The target was a DUF4864 domain-containing protein from Alphaproteobacteria.

Target sequence: MRSVLFAGVSFFLLSFPAIAQKEPVTSVIGSQFAAFLNNDAETAFTYASPNIRRIFGTPERFGEMVQQGYPMVWRPAEVRYLDLREVAGSLWQRVMITDQSGAVHLLDYQMVNLESGWKINAVHLLKGQADSV

Starting minibinder, 79 residues: SLIPASELATEDRIKIYGKFFAKNFGVEDEKDIEEAGEIALKEVKKEGEFKSLNGLLKFIFDLVEKFAEKVREEEEARQ

Co-folded model of the target and the binder:
Amino acid sequence: MRSVLFAGVSFFLLSFPAIAQKEPVTSVIGSQFAAFLNNDAETAFTYASPNIRRIFGTPERFGEMVQQGYPMVWRPAEVRYLDLREVAGSLWQRVMITDQSGAVHLLDYQMVNLESGWKINAVHLLKGQADSV
Amino acid sequence: SLIPASELATEDRIKIYGKFFAKNFGVEDEKDIEEAGEIALKEVKKEGEFKSLNGLLKFIFDLVEKFAEKVREEEEARQ
Repeated sequence: MRSVLFAGVSFFLLSFPAIAQKEPVTSVIGSQFAAFLNNDAETAFTYASPNIRRIFGTPERFGEMVQQGYPMVWRPAEVRYLDLREVAGSLWQRVMITDQSGAVHLLDYQMVNLESGWKINAVHLLKGQADSV
Repeated sequence: SLIPASELATEDRIKIYGKFFAKNFGVEDEKDIEEAGEIALKEVKKEGEFKSLNGLLKFIFDLVEKFAEKVREEEEARQ
């Protein structure tokens, strides 16, 4: 007689999805940073939304876009998660990245919650922060 | 060692890259986003060849960054 006691072992964390969205969101973003640091564009691509996956088609093209367009995302030295905001029905996580040269960048990550989990749908690079003065 | 742009990306994909970068630089007007795609295609065709897909993407990124800065400044000045 093999007793099958699966009850209550693995997934009771799902009881809190509506209350605290910041930790699941920053976990996904952090996992993608870790994948880039491991040269694992394939894993990094799994965190991209269907729209991003359609645009780039392959992990290799996605990885090359990140290397060329978002070098601070490709090789972050330090990451800080700032405000998580809902704007016009979209959930946006602001991220402060210190790059390998010590320069600080601000990025806004648009996050979408799909049946496959949280996905990164857009990354806005906040440039032109020089004051008009 | 140079590779024709047509072997690295289709014309439609080059326009998609241009529009994607424009949106990520904060361009909001759909006409300007479409123009970024057309500029990317036009300038890639002029250049003709690149060392790699990485080089092609860098070329588009740099072009669209300058275009997007100009467009955003004009949008802000009008608002």

All structures and outcomes here were computed, with designs ranked by a score for the modelled interface and nothing measured at the bench.

R13E/L53F made predicted binding much stronger. The starting design could not be placed reliably on the target, but this mutant could. E13, in the binder's helix 1, formed a salt bridge with target R61, and F53, in helix 3, packed against the same arginine. Reversing the charge may have removed a repulsion, and the ring offered a broad surface to lie against, but neither mutation was tested alone. The mutant became the current lead.

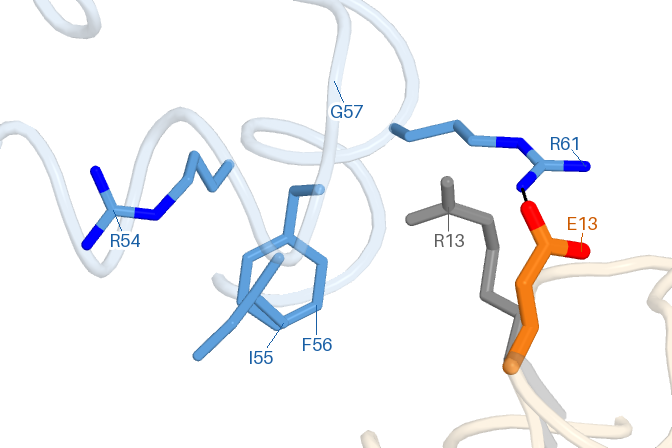
R13E near target I55, F56 and R61, with the old side chain in gray, the new one in orange and target residues in blue. The close-ups each come from a single predicted structure, whose polar contacts are dashed; the text counts only contacts that most of the models share.

L57K sent computed binding down sharply and was dropped. Binder L57, in helix 3, had rested against target M65, and with lysine there the model found no dependable binding mode. The likely cost was putting a charge against a hydrophobic side chain.

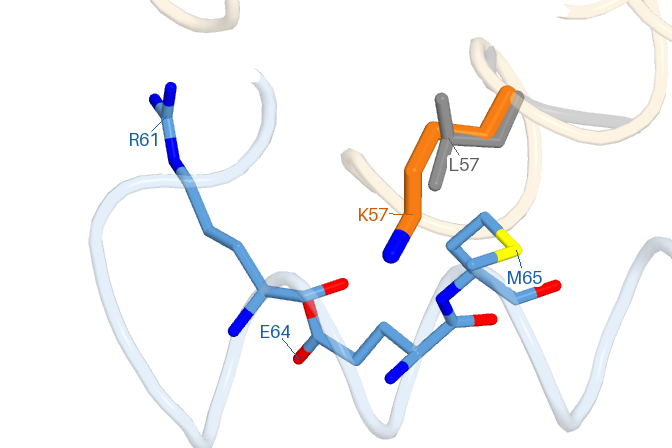
L57K laid onto the earlier design's pose, with target R61, E64 and M65.

F20R/F61N was far inferior to the current lead by the score. Binder F20 in helix 1 had covered target I52, I55, F56 and M65, while binder F61 in helix 3 had lain against target G69 and Y70. The mutant's placement was uncertain. Trading both rings for polar side chains probably stripped away important hydrophobic packing, though their shares could not be separated.

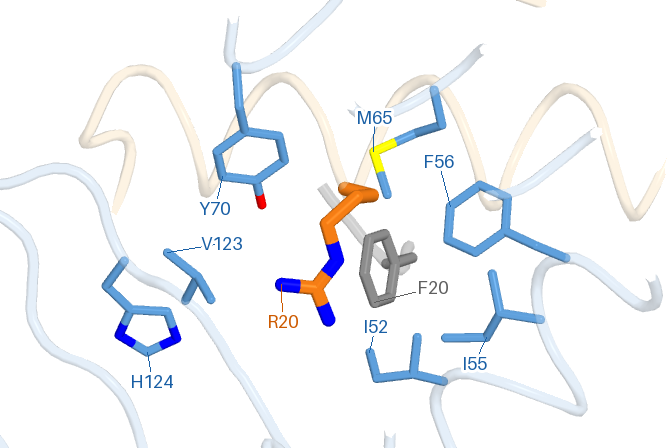
F20R among target I52, I55, F56 and M65.

L8F/L57Y was a much poorer predicted binder. In the current lead, the backbone of loop residue L8 hydrogen-bonded to target R61, and L57 touched target M65. The mutant gave no convincing complex. Phenylalanine could in principle make the same backbone bond, so extra bulk at either site, or a poorly placed tyrosine hydroxyl, was a plausible cause.

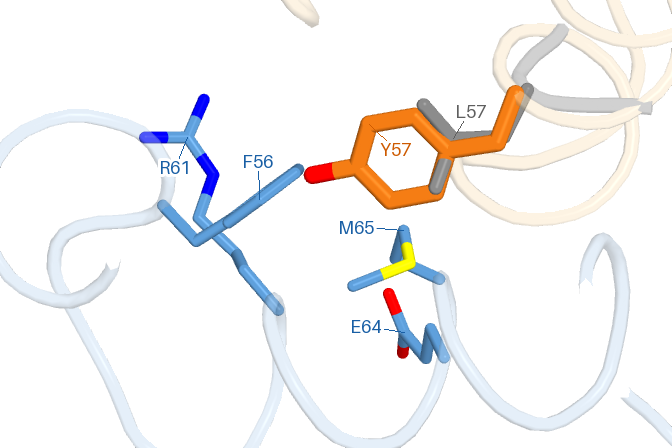
L57Y beside target F56, R61, E64 and M65.

E13W was predicted to weaken binding greatly. It removed the binder carboxylate that had paired with target R61, and the docking became unreliable. The lost attraction may have mattered, as may the difficulty of fitting a large indole into this polar spot. The current lead kept E13.

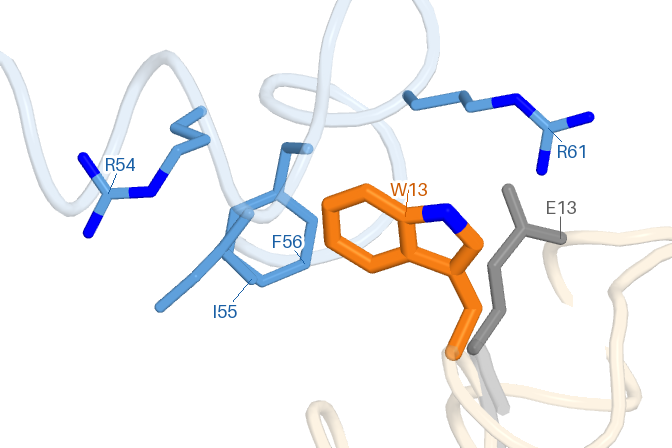
E13W with target R54, I55, F56 and R61.

L57M was far superior by the score and was carried forward. Where leucine had contacted only target M65, methionine reached both M65 and Q68. Its flexible, unbranched chain probably fitted this surface better while staying nonpolar. The gain came even though binder F20 lost touch with target I52, and binder F61 with target Y70.

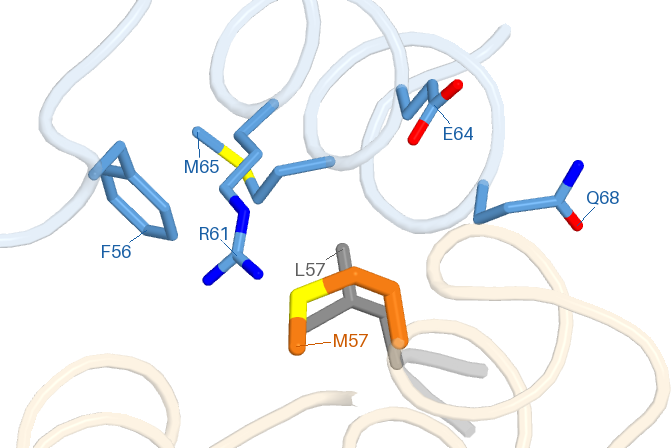
L57M near target F56, M65 and Q68.

With N54V, predicted binding was much weaker than for the new lead. Binder N54, in helix 3, had packed against target E64 and Q68 and hydrogen-bonded to Q68. Valine kept the packing without the bond. It may have been a poor fit because it held a rigid, branched, nonpolar group against polar residues.

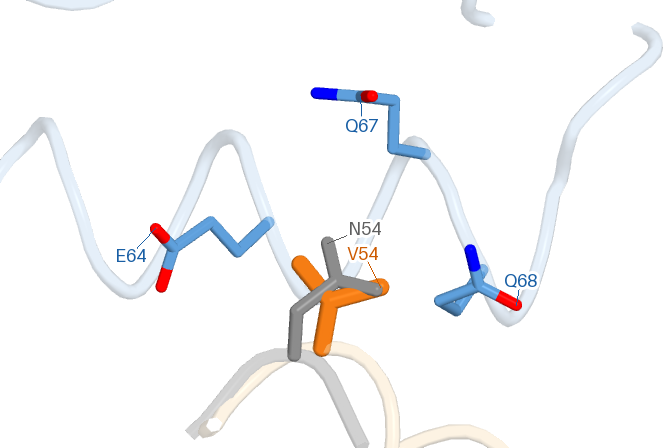
N54V facing target E64, Q67 and Q68.

N24D/F25A lowered computed binding steeply. In the binder's helix 1, N24 had hydrogen-bonded to target Y70, packed against Y70 and V123, and shared a backbone-to-backbone hydrogen bond with L125. Binder F25 had leaned on target L125. No trustworthy pose remained. A charge in that fairly nonpolar site could have been costly, but the loss of the neighbouring ring confounded the comparison.

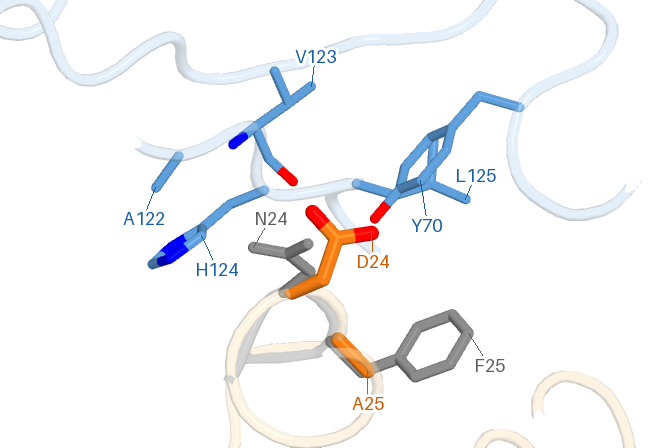
N24D/F25A overlaid on the earlier design's pose, with target Y70, V123 and L125.

K23L/N24Y was also a far poorer predicted binder. The backbone of binder K23 had hydrogen-bonded to target H124, next to the contacts of N24 with target Y70, V123 and L125. The model could not settle the mutant on the target. Tyrosine may have been too large to let the helix approach the target strand, although K23L could have contributed.

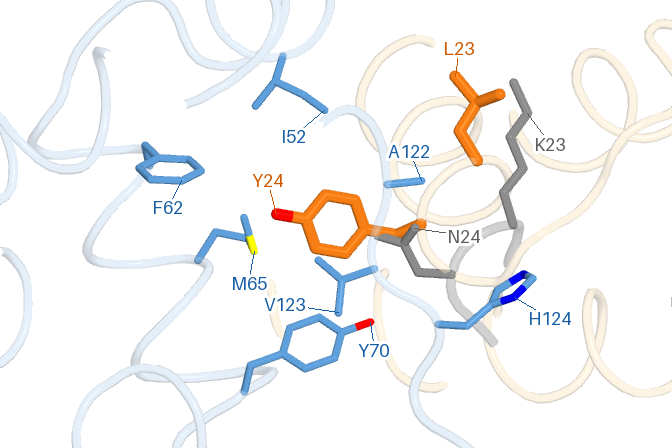
K23L/N24Y near target Y70, A122, V123 and H124.

N24V left predicted binding about the same, so the current lead kept N24. Valine gave up the hydrogen bond to target Y70 and the contact with V123, but packed against Y70 and L125 and preserved the backbone bond to L125. The side-chain hydrogen bond therefore looked replaceable by compact nonpolar packing.

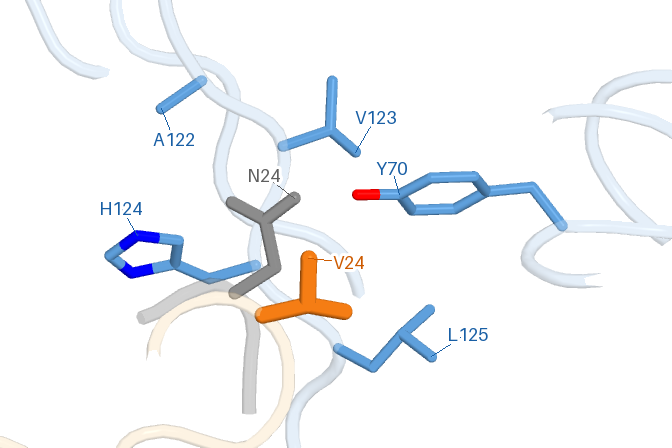
N24V beside target Y70, V123 and L125.

N24D/E76A was predicted to weaken binding severely. The complex became uncertain, leaving no reliable counterpart to the contacts of binder N24 with target Y70, V123 and L125. Binder E76, in helix 3, had made no consistent target contact, so suspicion fell on the aspartate, which is costly to remove from water. An indirect effect of E76A was not excluded.

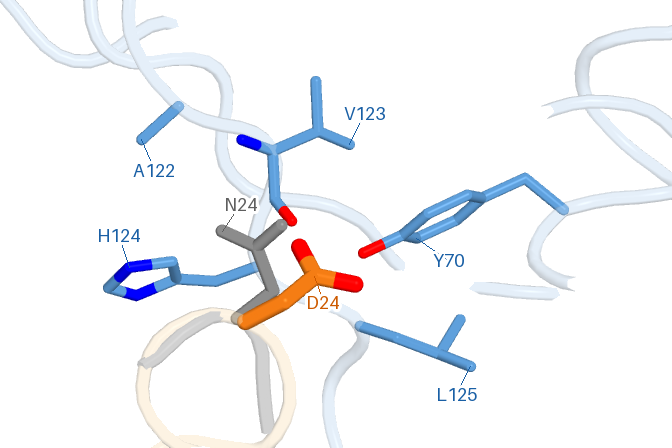
N24D superimposed on the earlier design's pose, with target Y70, V123 and L125.

R72Y was level with the current lead by the score and was not kept. Binder R72, in helix 3, had sat against target K127, bringing like charges together, whereas tyrosine only grazed that lysine. Relief of repulsion may have offset the lost packing, or the position may simply have mattered little.

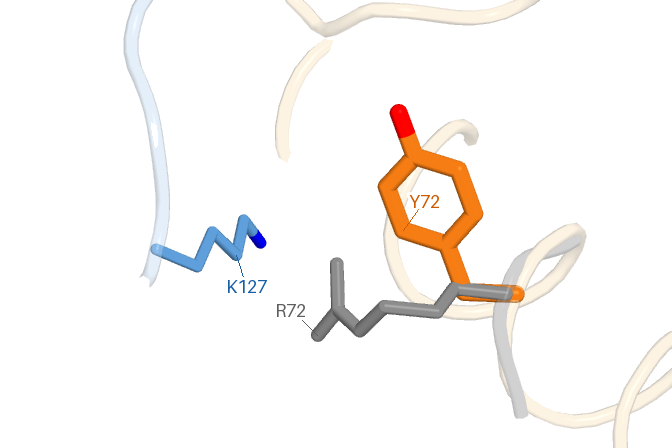
R72Y next to target K127.

N54G raised computed binding substantially, and this mutant became the current lead. The asparagine's packing against target E64 and Q68 and its hydrogen bond to Q68 gave way to a bond from the glycine backbone to E64. Binder F61 also regained contact with target Y70. Removing the side chain probably let helix 3 seat more closely. This suggested that valine had suffered more from its shape than from losing the Q68 bond.

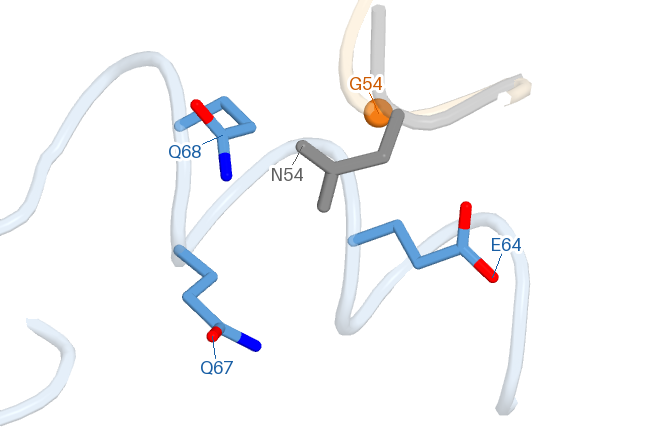
N54G with target E64, Q67 and Q68.

F25L made no real difference to predicted binding and was set aside. In the current lead, F25 only brushed target L125, and leucine packed against it more fully. Binder N24 picked up contact with target H124 and binder E65 formed a salt bridge with target K127, while binder F61 lost target Y70. The added contacts brought no net benefit.

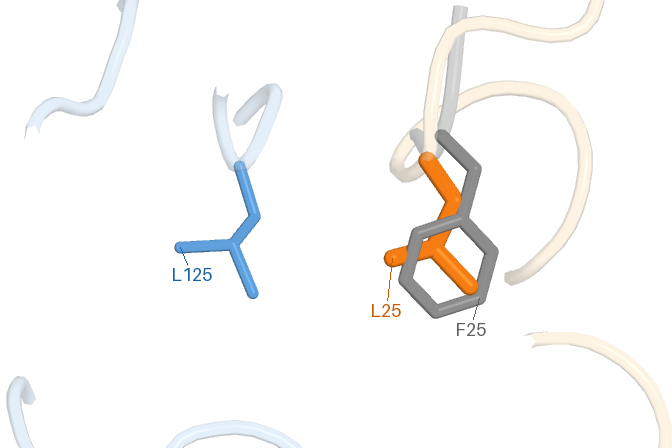
F25L beside target L125.

M57W was markedly inferior by the score. Tryptophan retained methionine's contact with target M65 and added target F56. Elsewhere, however, binder F20 came away from target M65, and the hydrogen bonds from binder K23 to target H124 and binder N24 to target Y70 disappeared. The indole seemed to act as a wedge, gaining local packing at the expense of helix 1.

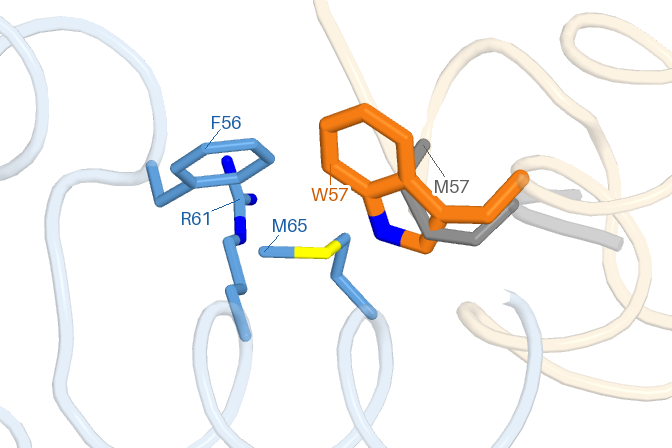
M57W among target F56, R61 and M65.

E13D/F25G left computed binding essentially unchanged and was not adopted. By this stage binder E13 made only marginal contact with target R61, and the shorter aspartate had no steady partner. Glycine, like F25 before it, scarcely met target L125, while binder F21 gained packing against target Y70. Neither a salt bridge at 13 nor a ring at 25 appeared necessary in this background.

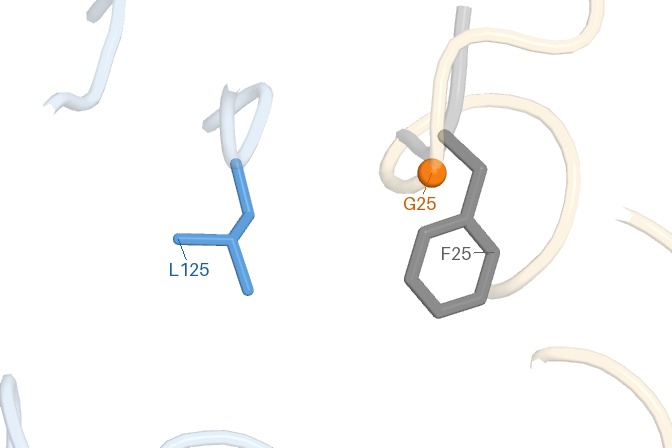
F25G near target L125.

Y17R/N24Q gave much weaker predicted binding. Binder Y17, in helix 1, had packed against target I55 and F56 and hydrogen-bonded to R61. Arginine still touched F56 and bonded to the I55 backbone, but put a positive charge near R61. Glutamine at binder position 24 kept the backbone bond to target L125, while exchanging the Y70 bond and V123 packing for contact with A122 and a bond to the V123 backbone. Binder F20 shifted from target M65 to I52, binder F21 gained target F56, and binder L8 lost its bond to target R61. Charge repulsion and the longer amide could each have contributed.

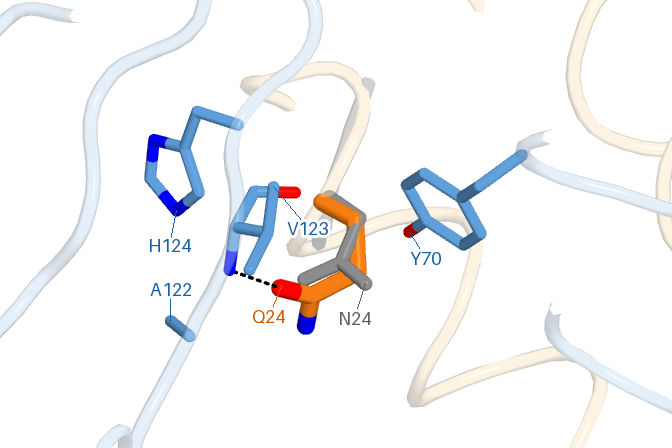
N24Q with target Y70, A122, V123 and H124.

The best design overall was R13E/L53F/N54G/L57M, a far better predicted binder than the start, with a confidently modelled interface.

Final sequence: SLIPASELATEDEIKIYGKFFAKNFGVEDEKDIEEAGEIALKEVKKEGEFKSFGGLMKFIFDLVEKFAEKVREEEEARQ

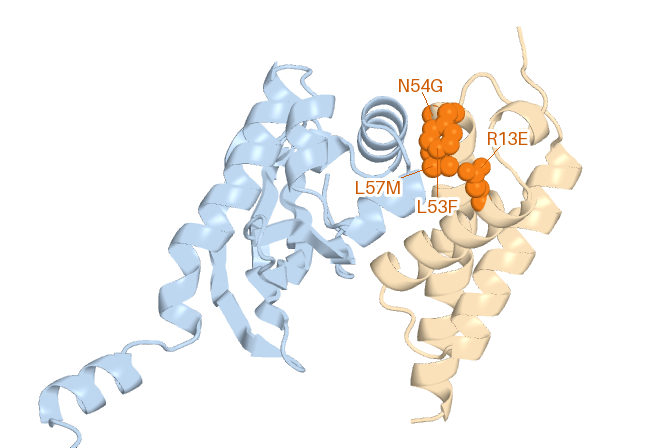
The final complex, with the target in pale blue, the binder in pale orange and side chains that differ from the start as orange spheres.

Against this target, the predictions favored hydrophobic coverage from two helices. In binder helix 1, I16, Y17, F20 and F21 together covered target I55, F56 and M65. In helix 3, F53 lay against target R61 and E64, M57 against M65, K58 against Q68, and F61 against G69, Y70 and L125. Flexible methionine was the best residue tried at binder position 57, and glycine was the best at 54, where the backbone bonded to target E64.

Polar contacts framed that patch. Target R61 hydrogen-bonded to binder Y17 and the L8 backbone, and the favored designs had an acidic residue nearby at 13. The backbones of binder K23 and N24 bonded to target H124 and L125, with a compact, neutral asparagine or valine preferred at 24. Binder positions 25 and 72 were tolerant.

The predictions argued against lysine or tryptophan at binder position 57, valine at 54 and tryptophan at 13. Less directly, because the evidence came from double mutants, they also disfavored charged or larger residues at 24, arginine at 17, and polar replacements for F20 and F61.